# Design review: a minibinder against DsbD

The starting design was a 91-residue minibinder with an N-terminal loop followed by four helices, and it could not be placed reliably on its target. That target was the thiol:disulfide interchange protein DsbD from Acidobacteriota, possibly a single domain of it.

Target sequence: MTKILATLLLAAAPLMAQVSVKWENNLDAALKRAKAENKPLFVDVWAEWCPPCQMLKQKVFPTPEANQALTAYVPVSLMVEHKDRTPVKGNEGMTDRFKVTAFPTLVILDPNGKEVRRQVGAFRTGADFAAWLGSGK

Starting binder sequence: QGKPFAFAPDNEANEIALRLVLRLAKEKGLSLRNLEEARILVQIALDEARKEAGTDKGRRVLRALEDQQRFLDMNGQEEIEWFYNYIESVQ

All structures and binding effects described here were computed, and none was measured. Each candidate was made from the best design so far, the incumbent, and compared with it. Mutations always refer to the binder.

## 1. Asn11Asp/Trp82Tyr

Asn11Asp/Trp82Tyr ranked worse than the starting design. It put a negative charge in helix 1 and a smaller aromatic ring in helix 4. Neither design had a dependable position on the target, so contacts could not explain the loss.

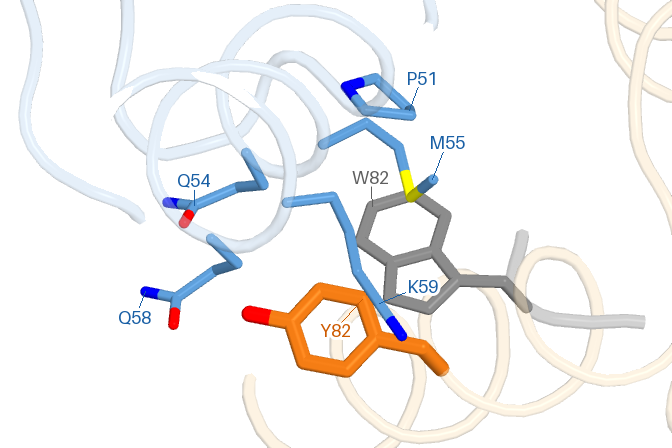
Trp82Tyr, with the old side chain in gray, the new one in orange, and target Pro51, Gln54, Met55, Gln58 and Lys59 in blue. Here and below, any dashes link polar atoms that lie close in one sampled model; the description keeps to bonds found in a majority of the models.

## 2. Phe7Tyr/Trp82Ile

Computed binding went down with Phe7Tyr/Trp82Ile. The ring in the N-terminal loop gained a hydroxyl, while helix 4 exchanged a bulky indole for a branched aliphatic group. The placement remained uncertain, and the two effects could not be separated.

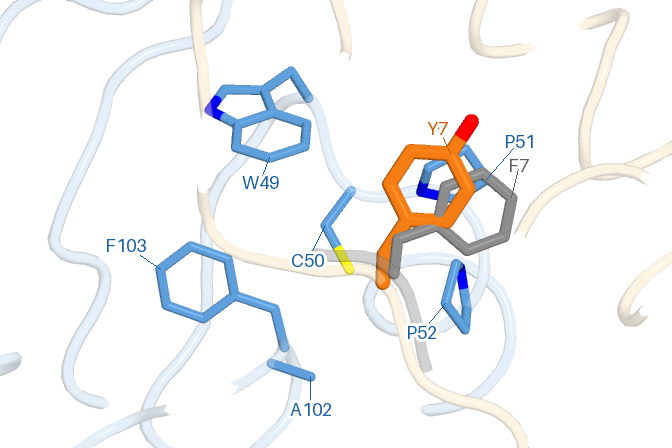
Phe7Tyr beside target Trp49, Cys50, Pro51, Pro52, Ala102 and Phe103.

## 3. Phe5Leu/Asn11Asp

Phe5Leu/Asn11Asp was expected to reduce affinity. It removed an aromatic ring from the loop and again made position 11 acidic. Asp11 had now appeared in two poorer candidates, but never alone or in a reliable complex, so its part was unproven.

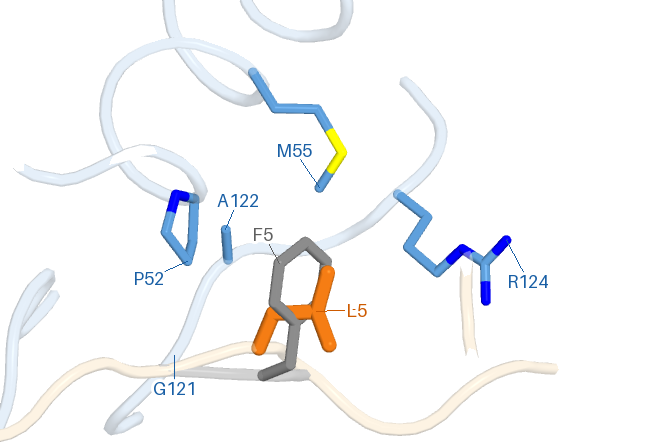
Phe5Leu with target Pro52, Met55, Gly121, Ala122 and Arg124.

## 4. Trp82Tyr

On its own, Trp82Tyr was computed to be unfavorable. A smaller, hydroxyl-bearing aromatic was therefore no improvement on tryptophan at this helix 4 position, although there were no trustworthy contacts to show why.

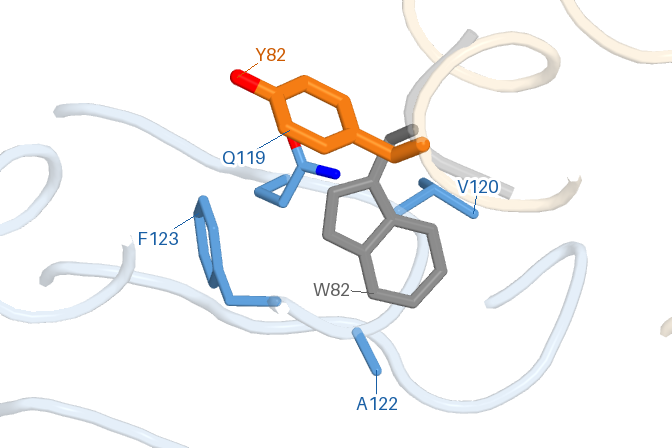
Trp82Tyr near target Gln119, Val120, Ala122 and Phe123, with the old binder overlaid on the new pose.

## 5. Phe7Tyr/Trp82Leu

The Phe7Tyr/Trp82Leu candidate ranked worse than the incumbent. Like candidate 2, it paired a more polar loop ring with an aliphatic residue in helix 4 and found no settled position. The shared tyrosine was a possible liability, but neither candidate isolated it.

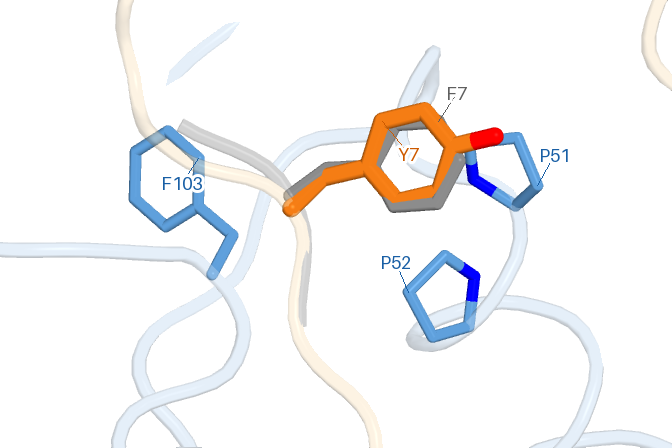
Phe7Tyr alongside target Pro51, Pro52 and Phe103.

## 6. Ala8Thr/Tyr86Gln

Ala8Thr/Tyr86Gln lowered computed binding. The loop received a polar, beta-branched residue, and helix 4 gave up a broad aromatic face for a flexible amide. The modelled complex was too uncertain to show which mattered.

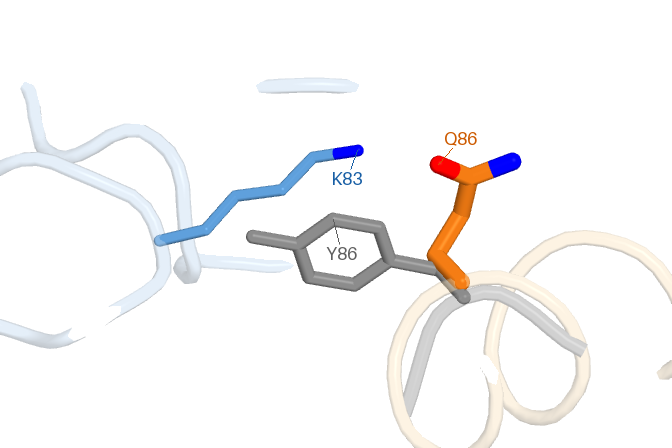
Tyr86Gln and target Lys83, with the old binder superimposed on the new pose.

## 7. Asp10Glu/Glu12Tyr

Reduced affinity was predicted for Asp10Glu/Glu12Tyr. Where the loop entered helix 1, one acidic side chain grew by a methylene and another became a neutral aromatic. No reliable interface emerged to account for the result.

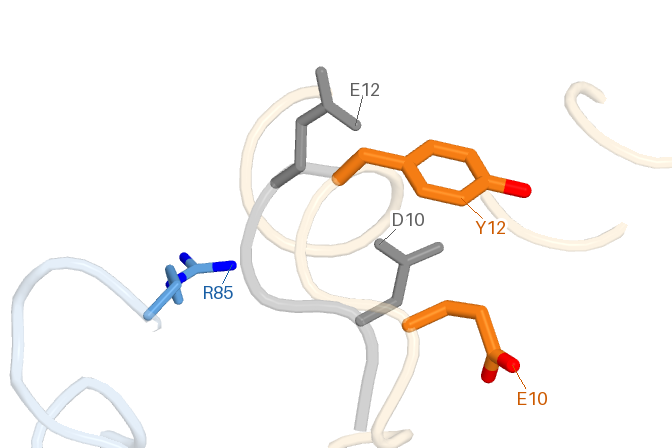
Asp10Glu and Glu12Tyr with target Arg85.

## 8. Ala6Trp/Glu79Gln

Together, Ala6Trp/Glu79Gln were computed to be unfavorable. They replaced a methyl group in the loop with a large indole and removed a negative charge from helix 4. How the binder met the target was still unresolved.

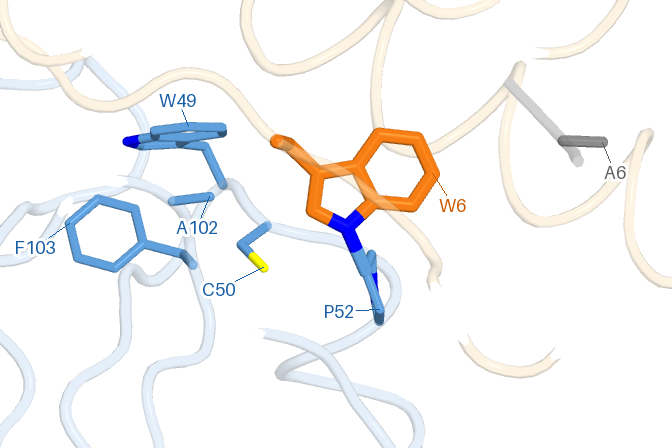
Ala6Trp near target Trp49, Cys50, Pro52, Ala102 and Phe103, with the old binder overlaid on the new pose.

## 9. Ala6Trp

Ala6Trp alone ranked about level with the incumbent and was not kept. This suggested that the preceding loss involved Glu79Gln, either by itself or in combination with the tryptophan. Without a secure placement, the inference had no structural support.

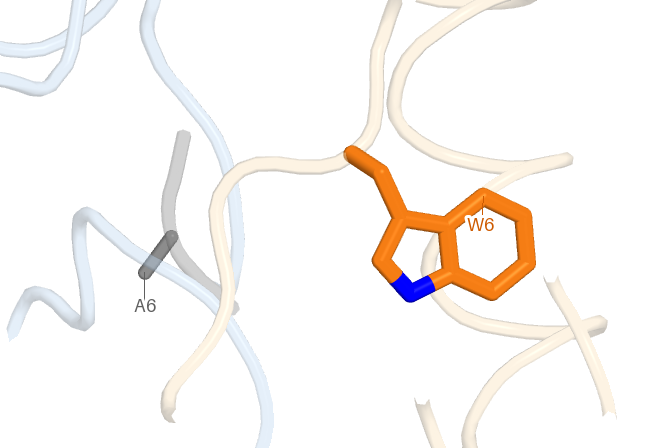
Ala6Trp, with the old binder superimposed on the new pose and no target residue close enough to draw.

## 10. Pro9Leu/Ile87Met

Computed binding was essentially unchanged by Pro9Leu/Ile87Met. Leucine removed proline's constraint on the loop backbone, and methionine made a hydrophobic position in helix 4 more flexible. The binder's position stayed doubtful, and the starting design remained the incumbent.

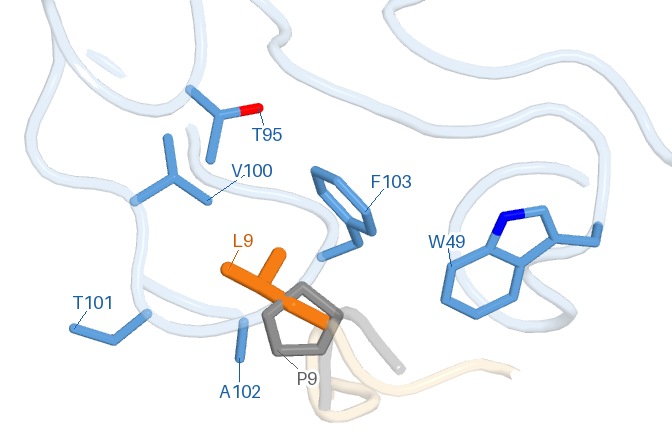
Pro9Leu among target Trp49, Thr95, Val100, Thr101, Ala102 and Phe103.

## 11. Leu22Lys/Trp82Ile

Leu22Lys/Trp82Ile ranked far better and became the incumbent. The binder now had a defined position, with Ile82 of helix 4 resting against target Pro51, Gln54, Met55 and Gln58. Binder Lys22, in helix 1, made no consistent contact with the target.

A compact hydrophobic side chain plausibly fitted this helical surface better than an indole. Yet Ile82 had also been present, alongside Tyr7, in the unfavorable candidate 2. Either that tyrosine had masked its benefit, or Lys22 helped indirectly, perhaps through the binder's own fold. The gain belonged to the pair, and both mutations were carried forward.

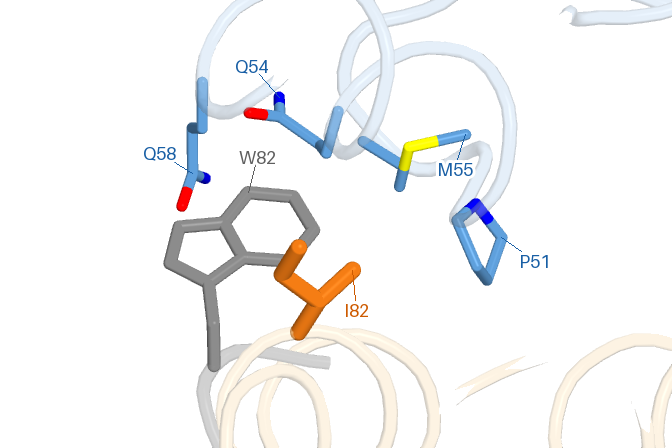
Trp82Ile with target Pro51, Gln54, Met55 and Gln58, the old binder overlaid on the new pose.

## 12. Pro9Arg

Pro9Arg was expected to enhance affinity and was kept. In the binder's loop, proline had lain against target Thr101 and Phe103. Arginine preserved those contacts, reached target Thr95 and Val100, and formed a salt bridge with target Glu81. Its backbone also hydrogen-bonded to that of target Thr101.

Unlike proline, arginine has a backbone NH to donate, and its long side chain can cover nonpolar surface while presenting a charge at the tip. Leucine had also freed the NH in candidate 10 without a gain, though with another mutation and in a poorly placed binder. Arginine's reach and charge may therefore have mattered as well.

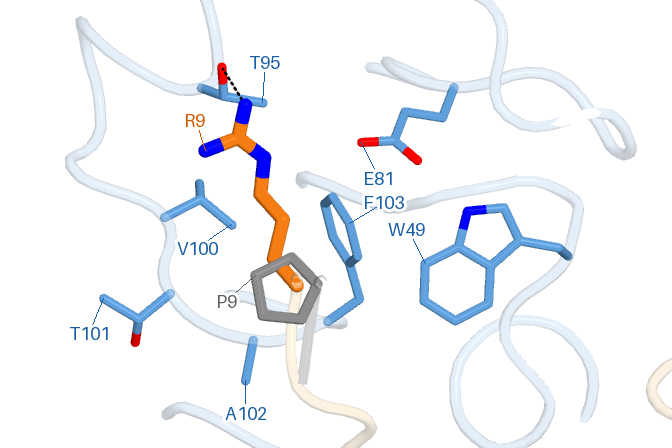
Pro9Arg with target Trp49, Glu81, Thr95, Val100, Thr101, Ala102 and Phe103.

## 13. Asn14Leu/Ser89Arg

Computed binding fell sharply with Asn14Leu/Ser89Arg. In helix 1, Asn14 had only grazed target Trp49, whereas leucine packed against both Trp49 and Arg85. In helix 4, Arg89 maintained serine's contact with target Lys83 but lost its hydrogen bond to target Arg85. Elsewhere, binder Glu15 gained a salt bridge to Arg85, and binder Arg9 lost its packing against target Thr101.

The added contacts did not translate into a better design. Replacing a small hydrogen-bonding group with a cation beside the target's lysine and arginine was a plausible cost, but Leu14 could not be cleared of blame.

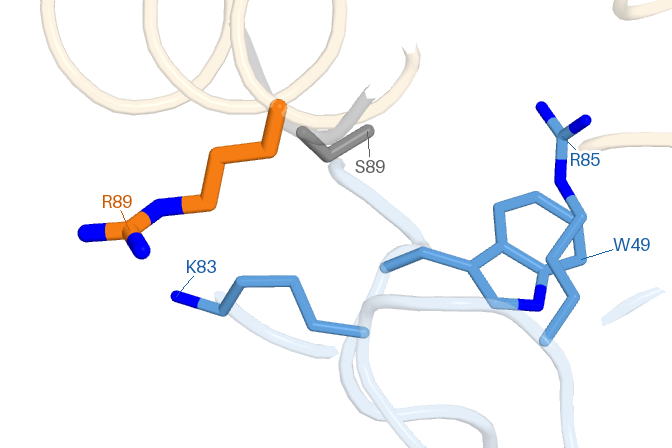
Ser89Arg beside target Trp49, Lys83 and Arg85.

## 14. Phe5Leu/Arg59Lys

Phe5Leu/Arg59Lys was computed to be roughly neutral, so the incumbent stayed. Binder Phe5 had touched target Pro52, Met55, Ala122 and Arg124. Leucine packed only against Pro52 and Met55, but preserved the backbone hydrogen bond to Ala122. Binder position 59, in helix 3, had no lasting target contact with either side chain. The aromatic ring at position 5 thus appeared dispensable while the backbone pairing held.

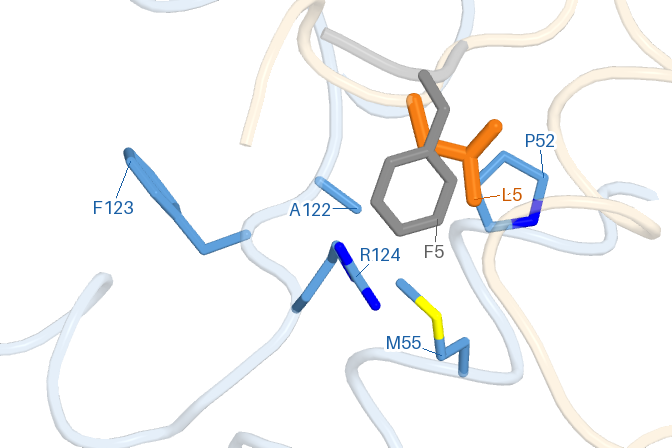
Phe5Leu near target Pro52, Met55, Ala122, Phe123 and Arg124.

## 15. Phe71Leu/Ile82Ser

Phe71Leu/Ile82Ser ranked far worse. Phe71, in helix 3, had covered target Pro51 and Pro52, and leucine reached only Pro51. Ser82 merely brushed Pro51, giving up isoleucine's contacts with target Gln54, Met55 and Gln58. Packing was also lost between binder Phe5 and target Ala122, and between binder Glu79 and target Lys59.

Both mutations withdrew hydrophobic bulk from the same target helix. Poorer burial of its proline rings and methionine probably explained the drop, although each mutation's share was unknown.

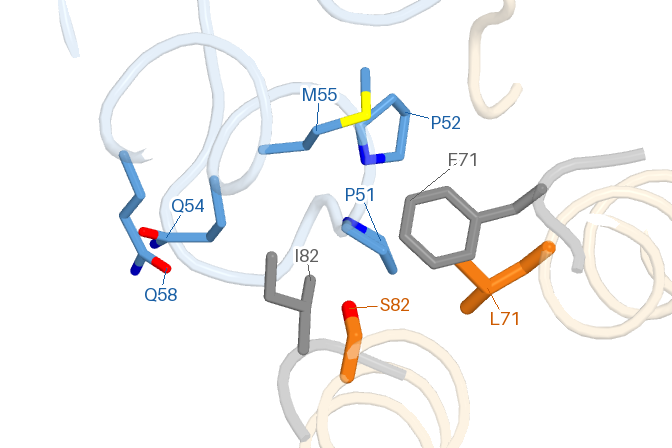
Phe71Leu and Ile82Ser with target Pro51, Pro52, Gln54, Met55 and Gln58.

## 16. Phe7Tyr/Ile82Leu

Phe7Tyr/Ile82Leu was expected to reduce affinity. Tyr7 reproduced phenylalanine's packing against target Trp49, Pro51 and Pro52, along with its backbone hydrogen bond to target Phe103. Leu82 held on to target Gln54 and Met55 but lost Pro51 and Gln58.

Leucine branches farther from the backbone than isoleucine, and that shape may have suited the site less well. However, every candidate carrying Tyr7 had ranked worse, so a penalty for placing a hydroxyl in nonpolar surroundings was also possible.

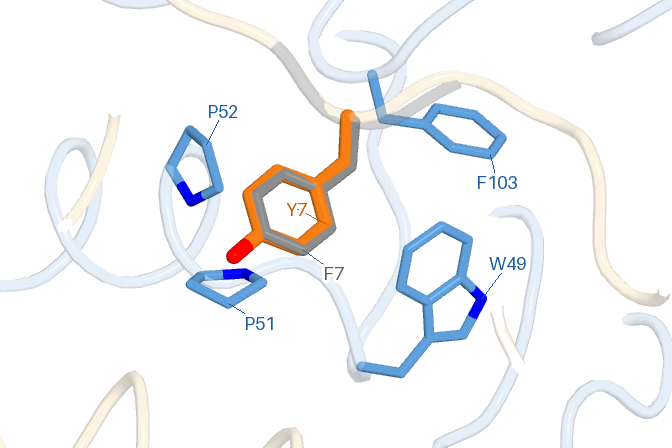
Phe7Tyr against target Trp49, Pro51, Pro52 and Phe103.

## 17. Phe5Val/Asn75Ile

With Phe5Val/Asn75Ile, computed binding went up, and both mutations were adopted. Val5 retained the packing against target Pro52 and the backbone hydrogen bond to target Ala122, while shedding the ring's contacts with Met55, Ala122 and Arg124. In the loop between helices 3 and 4, Asn75 had lightly touched target Met55 and Arg124, and isoleucine skimmed only Met55. Binder Glu79 gained packing against that methionine.

The mutated residues' own contacts did not explain the gain. Beta-branched valine may have favored an extended loop backbone, or isoleucine may have given Met55 less polar surroundings, but neither was tried alone.

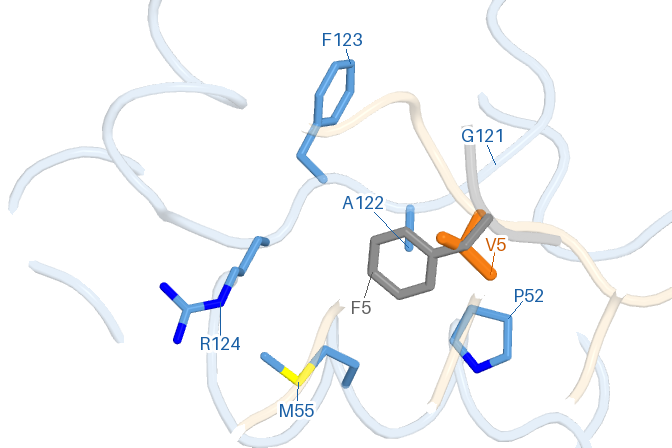
Phe5Val with target Pro52, Met55, Gly121, Ala122, Phe123 and Arg124.

## The final design

Candidate 17 was the best overall, carrying Phe5Val/Pro9Arg/Leu22Lys/Asn75Ile/Trp82Ile. It ranked far better than the starting design and had a confidently predicted interface.

Final binder sequence: QGKPVAFARDNEANEIALRLVKRLAKEKGLSLRNLEEARILVQIALDEARKEAGTDKGRRVLRALEDQQRFLDMIGQEEIEIFYNYIESVQ

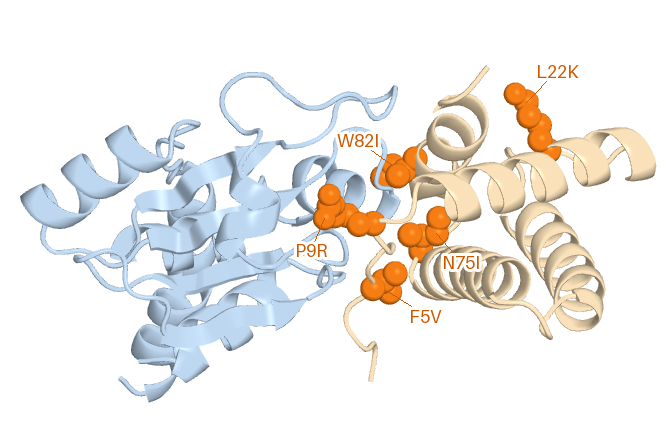
The final complex, with the target in pale blue, the binder in pale orange, and side chains that differ from the start as orange spheres.

## What this target wants from a binder

The predictions favored close hydrophobic cover of target Trp49, Pro51, Pro52 and Met55. Binder Phe7, Phe71 and Tyr86 supplied aromatic faces around the prolines, and Ile82 lay along the adjoining helical surface. Isoleucine was the best-supported choice at position 82, as candidates with tyrosine, leucine or serine there all ranked worse.

They also favored an N-terminal loop that paired with the target's backbone, joining binder positions 5, 7 and 9 to target Ala122, Phe103 and Thr101, respectively. Binder Pro4, Ala6 and Met74 added packing along the target stretch from Gln119 to Arg124. A small hydrophobic residue sufficed at position 5. Arginine at position 9 was the only improvement isolated as a single mutation. In the final model it hydrogen-bonded to the backbone of target Val100 and no longer showed the Glu81 salt bridge, so its value probably went beyond charge pairing.

At the edges, the favored design kept binder Glu79 against target Met55 and Lys59, and a small, polar Ser89 hydrogen-bonded to target Arg85. The predictions argued most strongly against shrinking positions 71 and 82 together, and against combining Leu14 with Arg89 beside the target's basic patch. Tyr7, Asp11, Gln79 and Gln86 in the binder also merited caution, although each was seen only alongside another mutation.